Engineer: What is the target?

Analyst: A DUF2442 domain-containing protein from a Chlorobiales bacterium, possibly just one domain of it.

Engineer: And the site?

Analyst: A mostly helical surface mixing aromatic and charged side chains. Every structure and outcome here is computed, and none is measured.

Engineer: The target sequence is MNTSANREPLAKMVSFGEHTFNVELEDGRILCVPYSWYPRLIGASKAQLENYRLIAGGEGISWEALDEDISIDGLIQGKADGTNFARKFWQAHPEHRPNFVRDSAA

The starting binder, a nanobody, is QVQLVETGGGLVQAGGSLRLSCATSGFTSSSYLGGWYRQAPGKERELVASIFGDKLLNYADSVKGRFTISRDNAKNTISLEMNSLKPDDTAVYYCNIVSVTRGDEDNWGQGTQVTVSS

Co-folded model of the target and the binder:
Amino acid sequence: MNTSANREPLAKMVSFGEHTFNVELEDGRILCVPYSWYPRLIGASKAQLENYRLIAGGEGISWEALDEDISIDGLIQGKADGTNFARKFWQAHPEHRPNFVRDSAA
Amino acid sequence: QVQLVETGGGLVQAGGSLRLSCATSGFTSSSYLGGWYRQAPGKERELVASIFGDKLLNYADSVKGRFTISRDNAKNTISLEMNSLKPDDTAVYYCNIVSVTRGDEDNWGQGTQVTVSS
Repeated sequence: MNTSANREPLAKMVSFGEHTFNVELEDGRILCVPYSWYPRLIGASKAQLENYRLIAGGEGISWEALDEDISIDGLIQGKADGTNFARKFWQAHPEHRPNFVRDSAA
Repeated sequence: QVQLVETGGGLVQAGGSLRLSCATSGFTSSSYLGGWYRQAPGKERELVASIFGDKLLNYADSVKGRFTISRDNAKNTISLEMNSLKPDDTAVYYCNIVSVTRGDEDNWGQGTQVTVSS
């Protein structure tokens, strides 16, 4: 039987590697995400990264001390950080800029 | 309100050294993208050095090995140590801070003149 659930994919756990973090979902998928998509995380210690909380029942991940909130729906849609901080960061450190974020994408 | 004050500019002979310092006030975030930029007359402002956290540094190719950016978290200052200065380094040097805090202020100082004579 092929039936789609109406549930949003929800995070249940986050783990941290050297260059990526992994978001385990309640439906069994694991999202592997580069820190370069969310530059605020690059500047954080391991302890700061681990000090996250799941918000809205797992619809998002929040690092209050880093001023970073990431929606699971946004991760699945491939949305990187859209803030002025991220833009300036990638200009100064272009080796961390995601390929789909372009210098002159106006 | 955030204010940035650059100090340490001046006149120096080629081969000499200067240390620029950028003091911040009104800025409370412990995490920020810090940088030094420079602009010579008739030229565009260019990135000289950038620092994020304690680990991530970047330098313009023209200054690598000669300039060192650092920050002092206790004093909320960003410094640029400039060694082996060349006349081509003559410019107004600007400090720039971008906070990780949402609300995204792009803050610039008024600049400090560095003049390198041959």

How do they meet?

Analyst: Numbering each chain sequentially, binder L33, F52 and L56 gather around target F89, while CDR3 reaches target R40, D67, F85 and K88. This design is the first baseline.

Engineer: What happens with L33N and F52D?

Analyst: Predicted binding is far weaker, with no reliable pose. L33 lay against target K88, F89 and A92, and F52 against I42, G43, F85 and F89. Polar replacements probably suit this greasy patch poorly.

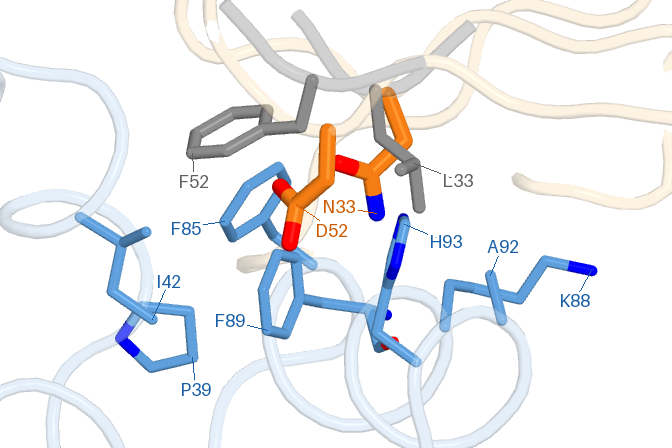
F52D and L33N overlaid on the earlier pose near target F85 and F89, with old side chains gray, new ones orange and target residues blue. Only one of the repeated predictions is pictured each time, with dashes for its possible hydrogen bonds; the description keeps to bonds found in a majority of the models.

Engineer: And S99P, T101S, R102K and D104G?

Analyst: That variant ranks higher and becomes the baseline. G104 gains a backbone hydrogen bond to target N84. K102 gives up arginine's bonds to target D67 and E68, but may ease repulsion from target R40. No single change can be credited.

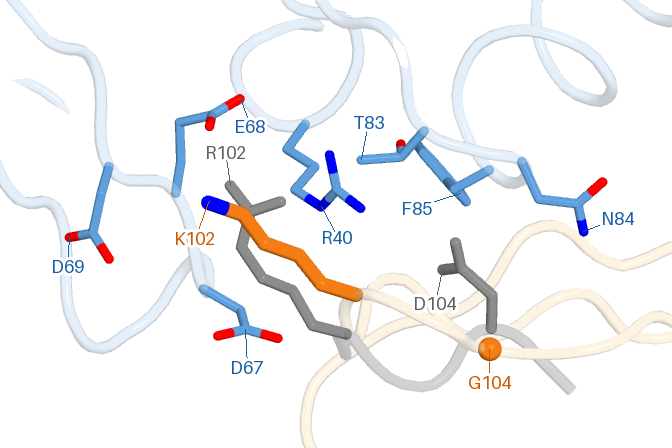
R102K and D104G near target R40, D67 and N84.

Engineer: What about L33V, I51V, L57M and D106G?

Analyst: It scores far below the baseline. G106 forfeits a salt bridge to target K88 and a hydrogen bond to N84, a plausible cost. V33 no longer reaches target K88 or A92, while positions 51 and 57 remain marginal.

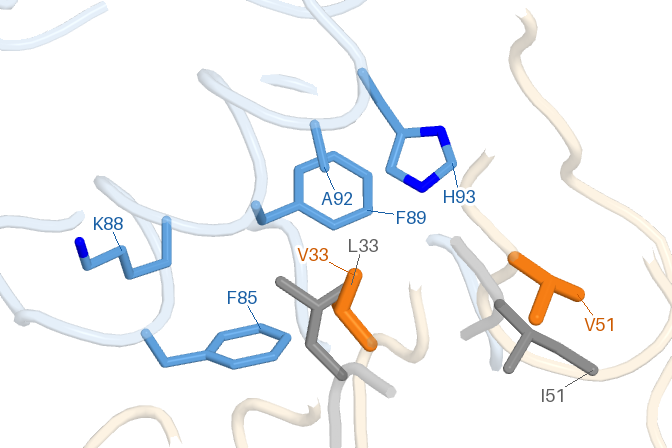
L33V and I51V near target F85, F89 and H93.

Engineer: S30L with S50L?

Analyst: It ranks far lower, without a dependable pose. S30 had no lasting contact, but S50 hydrogen-bonded to target H93. Leucine lacks that hydroxyl and may crowd the ring.

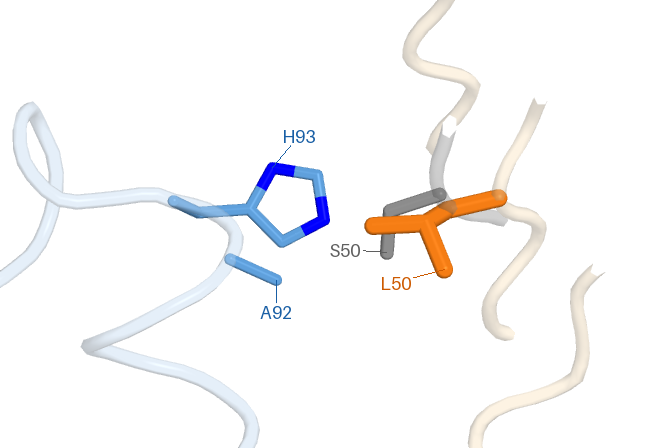
S50L beside target A92 and H93.

Engineer: How do L33M, F52S, N58L and V100Y fare?

Analyst: Predicted binding is weaker. Y100 adds contact with target L66, but S52 gives up the ring's packing against target R40, F85 and F89. L58 loses a hydrogen bond to target A92's backbone, and M33 misses K88 and A92.

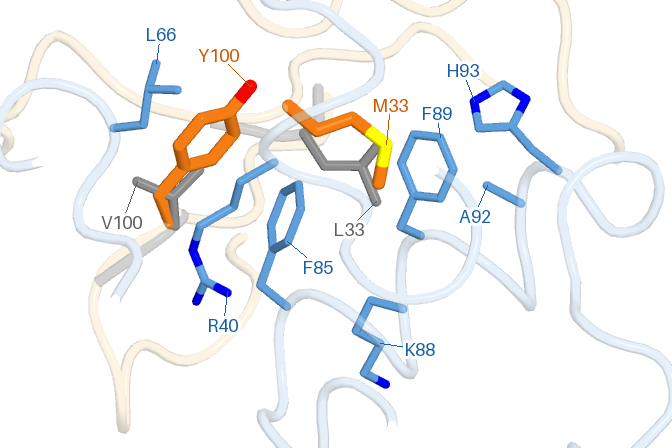
L33M and V100Y near target R40, L66, F85 and F89.

Engineer: And L56I, P99S, V100L and G104F?

Analyst: They are predicted to diminish binding greatly. The pose moves, I56 leaves target F89, H93 and H96, and L100 loses its backbone bond to target R40. F104 rests against target N84, F85 and K88, apparently without compensating.

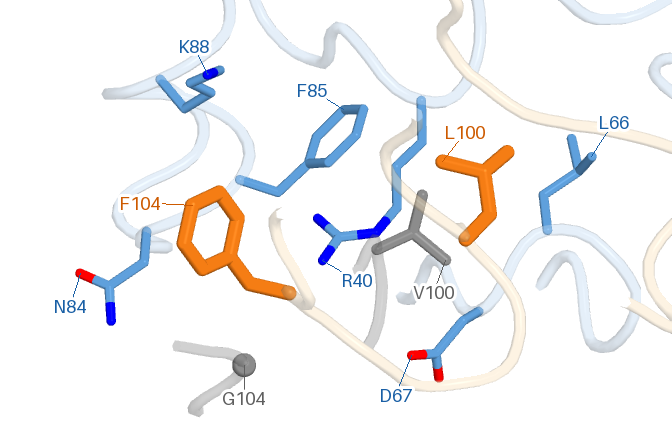
V100L and G104F near target R40, N84, F85 and K88.

Engineer: What does L33V do with G103D?

Analyst: The pair scores above the baseline and replaces it. V33 keeps target F85 and F89, while D103 grazes target K88, perhaps favorably given their opposite charges. The binder repositions, bringing F52 onto target I42 and L57 onto F89 in place of L56. L33V also appeared in a much lower-ranked variant, so context evidently matters.

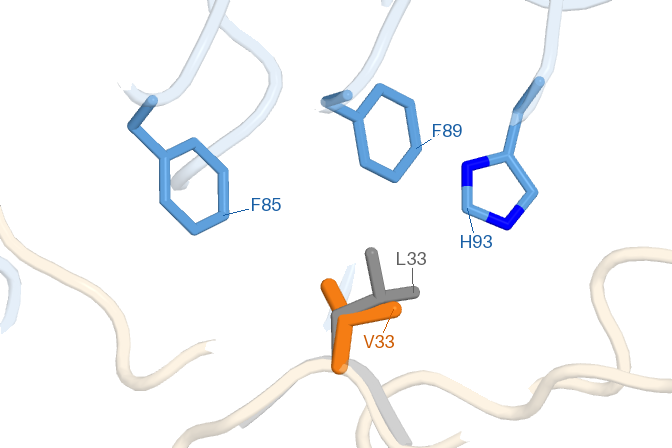
L33V near target F85, F89 and H93, with the old binder overlaid on the new pose.

Engineer: G53L and S101R?

Analyst: Predicted binding is much weaker. L53 presses against target G43, and the shifted pose takes F52 off target R40 and I42. R101 only skims target R40 and D67. Added bulk may displace the aromatic ring.

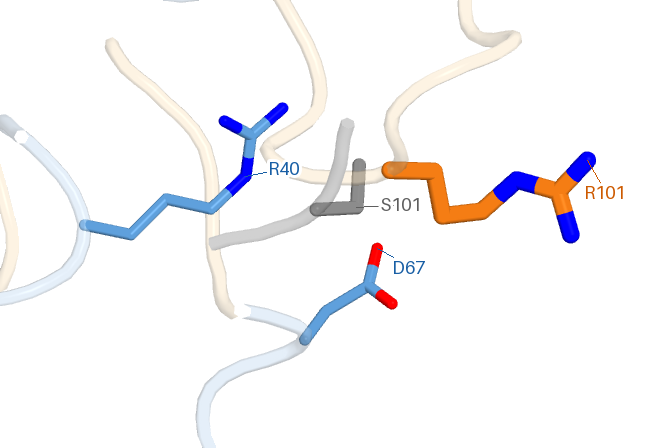
S101R near target R40 and D67.

Engineer: How about S31L and E105D?

Analyst: They are predicted to boost binding, and both carry forward. S31 only brushed target L66, whereas L31 lies against target G43 and A44, whose small size leaves room for it. Position 105 still just grazes target K88, so leucine is the likelier contributor.

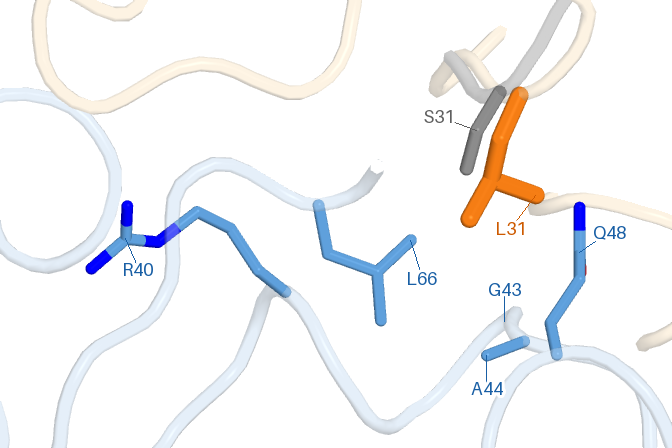
S31L near target G43, A44 and L66.

Engineer: What follows from L31T, G53H, S101Q and K102D?

Analyst: The variant ranks far lower. T31 loses target G43 and A44. In this baseline, K102 makes backbone hydrogen bonds to target D67, N84 and F85; D102 trades them for a salt bridge to K88 as the pose moves. Q101 bonds to target D67 and H53 meets G43, but F52 loses R40 and G43.

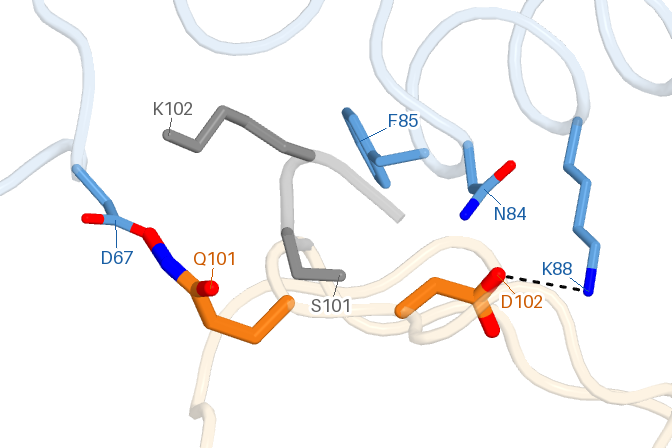
K102D and S101Q near target D67 and K88, with the old binder overlaid on the new pose.

Engineer: And L31K, F52L, K55E and D103K?

Analyst: It scores far below the baseline, and no trustworthy pose emerges. F52's ring spanned target R40, I42, G43, F85 and F89, which leucine may not manage. The other changes add or reverse charges, so the cause is unclear.

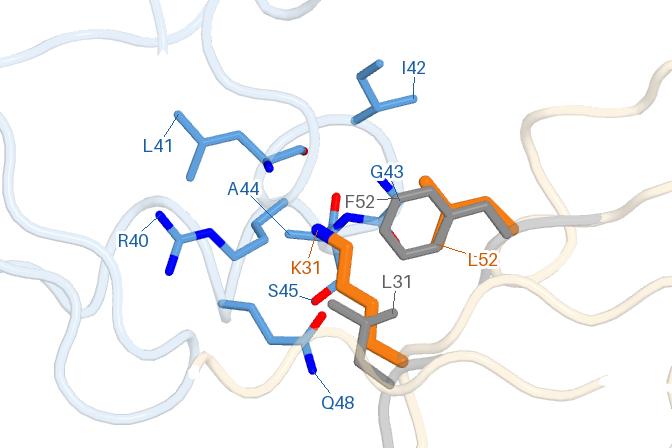
F52L and L31K overlaid on the earlier pose near target R40, I42, G43 and A44.

Engineer: F52P with K102R?

Analyst: Predicted binding is far weaker. P52 retains only target F89, and binder L31 and L57 also lose packing. R102 preserves lysine's contacts but brings positive charge close to target R40. The missing ring seems the larger loss.

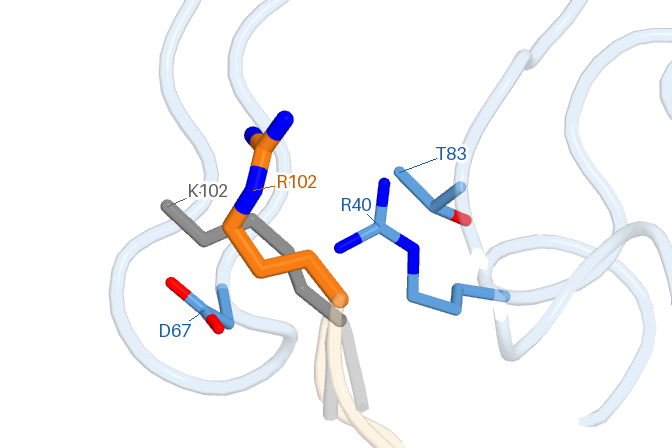
K102R near target R40, D67 and T83.

Engineer: What about S50L and K102Y?

Analyst: It ranks much lower, with no credible pose. Lysine's fit against target D67 and T83 may matter, but both variants containing S50L lack a reliable pose, suggesting that target H93 favors serine.

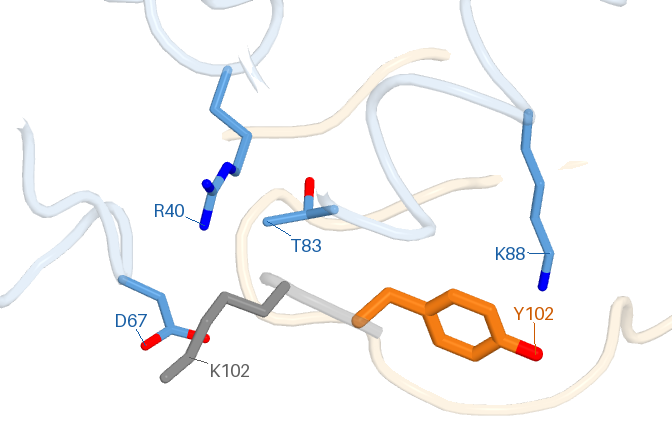
K102Y overlaid on the earlier pose near target D67 and T83.

Engineer: And K55N, L57I, V100I and K102E?

Analyst: That scores below the baseline. I100 gains a backbone bond to target R40, but E102 swaps lysine's backbone bonds for a salt bridge to target K88. I57 gives up packing against target F89, H93 and H96, and N55 loses a faint contact with I42.

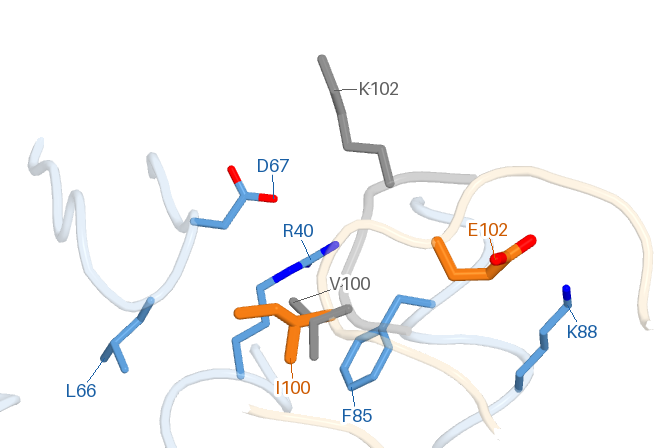
K102E and V100I near target R40, D67 and K88, with the old binder overlaid on the new pose.

Engineer: How do L57T and G104D compare?

Analyst: They are predicted to diminish binding sharply. T57 loses leucine's packing and its backbone bond to target H96, probably being too short and polar for those rings. D104 loses glycine's backbone bond to target K88.

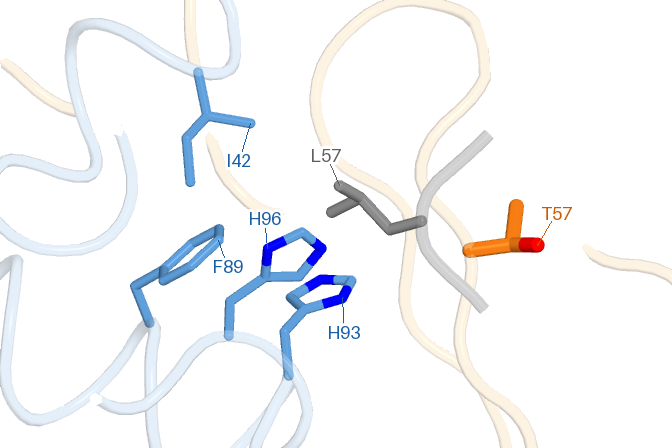
L57T near target F89, H93 and H96.

Engineer: N58Y, S101T, K102R and G104D?

Analyst: The variant ranks lower. Y58 loses asparagine's hydrogen bond to target E95, and R102 has no lasting contact, although T101 now rests against target D67. D104 keeps the backbone bond to target K88 here, so that bond does not require glycine.

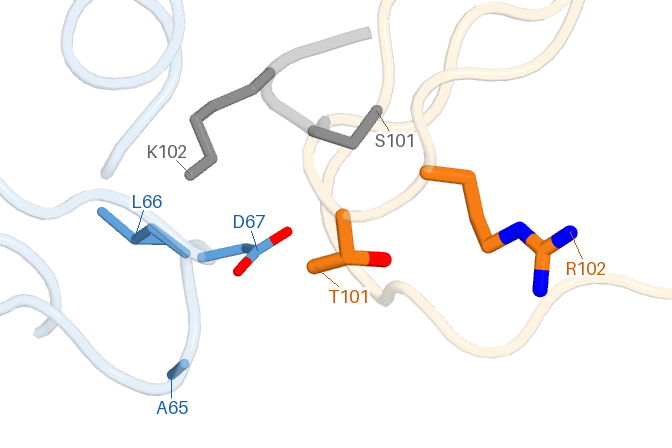
K102R and S101T near target L66 and D67, with the old binder overlaid on the new pose.

Engineer: And S50R with K102R?

Analyst: Predicted binding is far weaker, and the pose is unresolved. Other variants with R102 kept a pose, which points toward R50, probably too large for serine's place beside target H93.

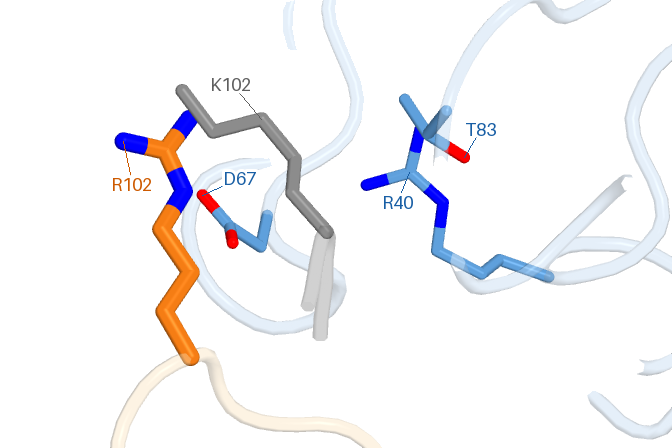
K102R overlaid on the earlier pose near target R40, D67 and T83.

Engineer: Which design is best overall?

Analyst: The baseline carrying S31L, L33V, S99P, T101S, R102K, G103D, D104G and E105D. It ranks far above the start, with a confidently predicted interface.

Its sequence is QVQLVETGGGLVQAGGSLRLSCATSGFTSSLYVGGWYRQAPGKERELVASIFGDKLLNYADSVKGRFTISRDNAKNTISLEMNSLKPDDTAVYYCNIVPVSKDGDDNWGQGTQVTVSS

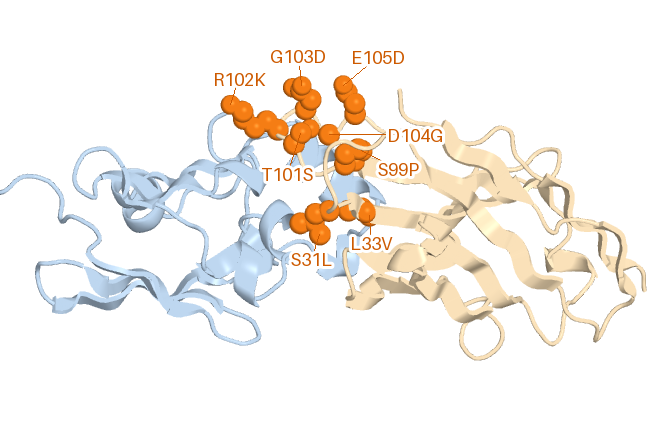
The final complex, with the target pale blue, the binder pale orange and side chains that differ from the start as orange spheres.

Engineer: So what does this target want?

Analyst: The predictions favor hydrophobic cover around target F85 and F89: an aromatic ring at binder position 52, valines at 33, 98 and 100, and leucine at 57, which also reaches target H93 and H96. Leucine at binder 31 covers target G43 and A44.

Around that core, they favor small polar partners, binder S50 for target H93 and N58 for E95. In CDR3, binder K102 and G104 supply backbone hydrogen bonds, to target D67, N84 and F85 and to K88 respectively.

They disfavor removing the binder's ring at 52, enlarging 50 or 53, replacing leucine at 57, or putting an acid at 102, even when it pairs with target K88. Every variant combines changes, so these preferences remain inferences.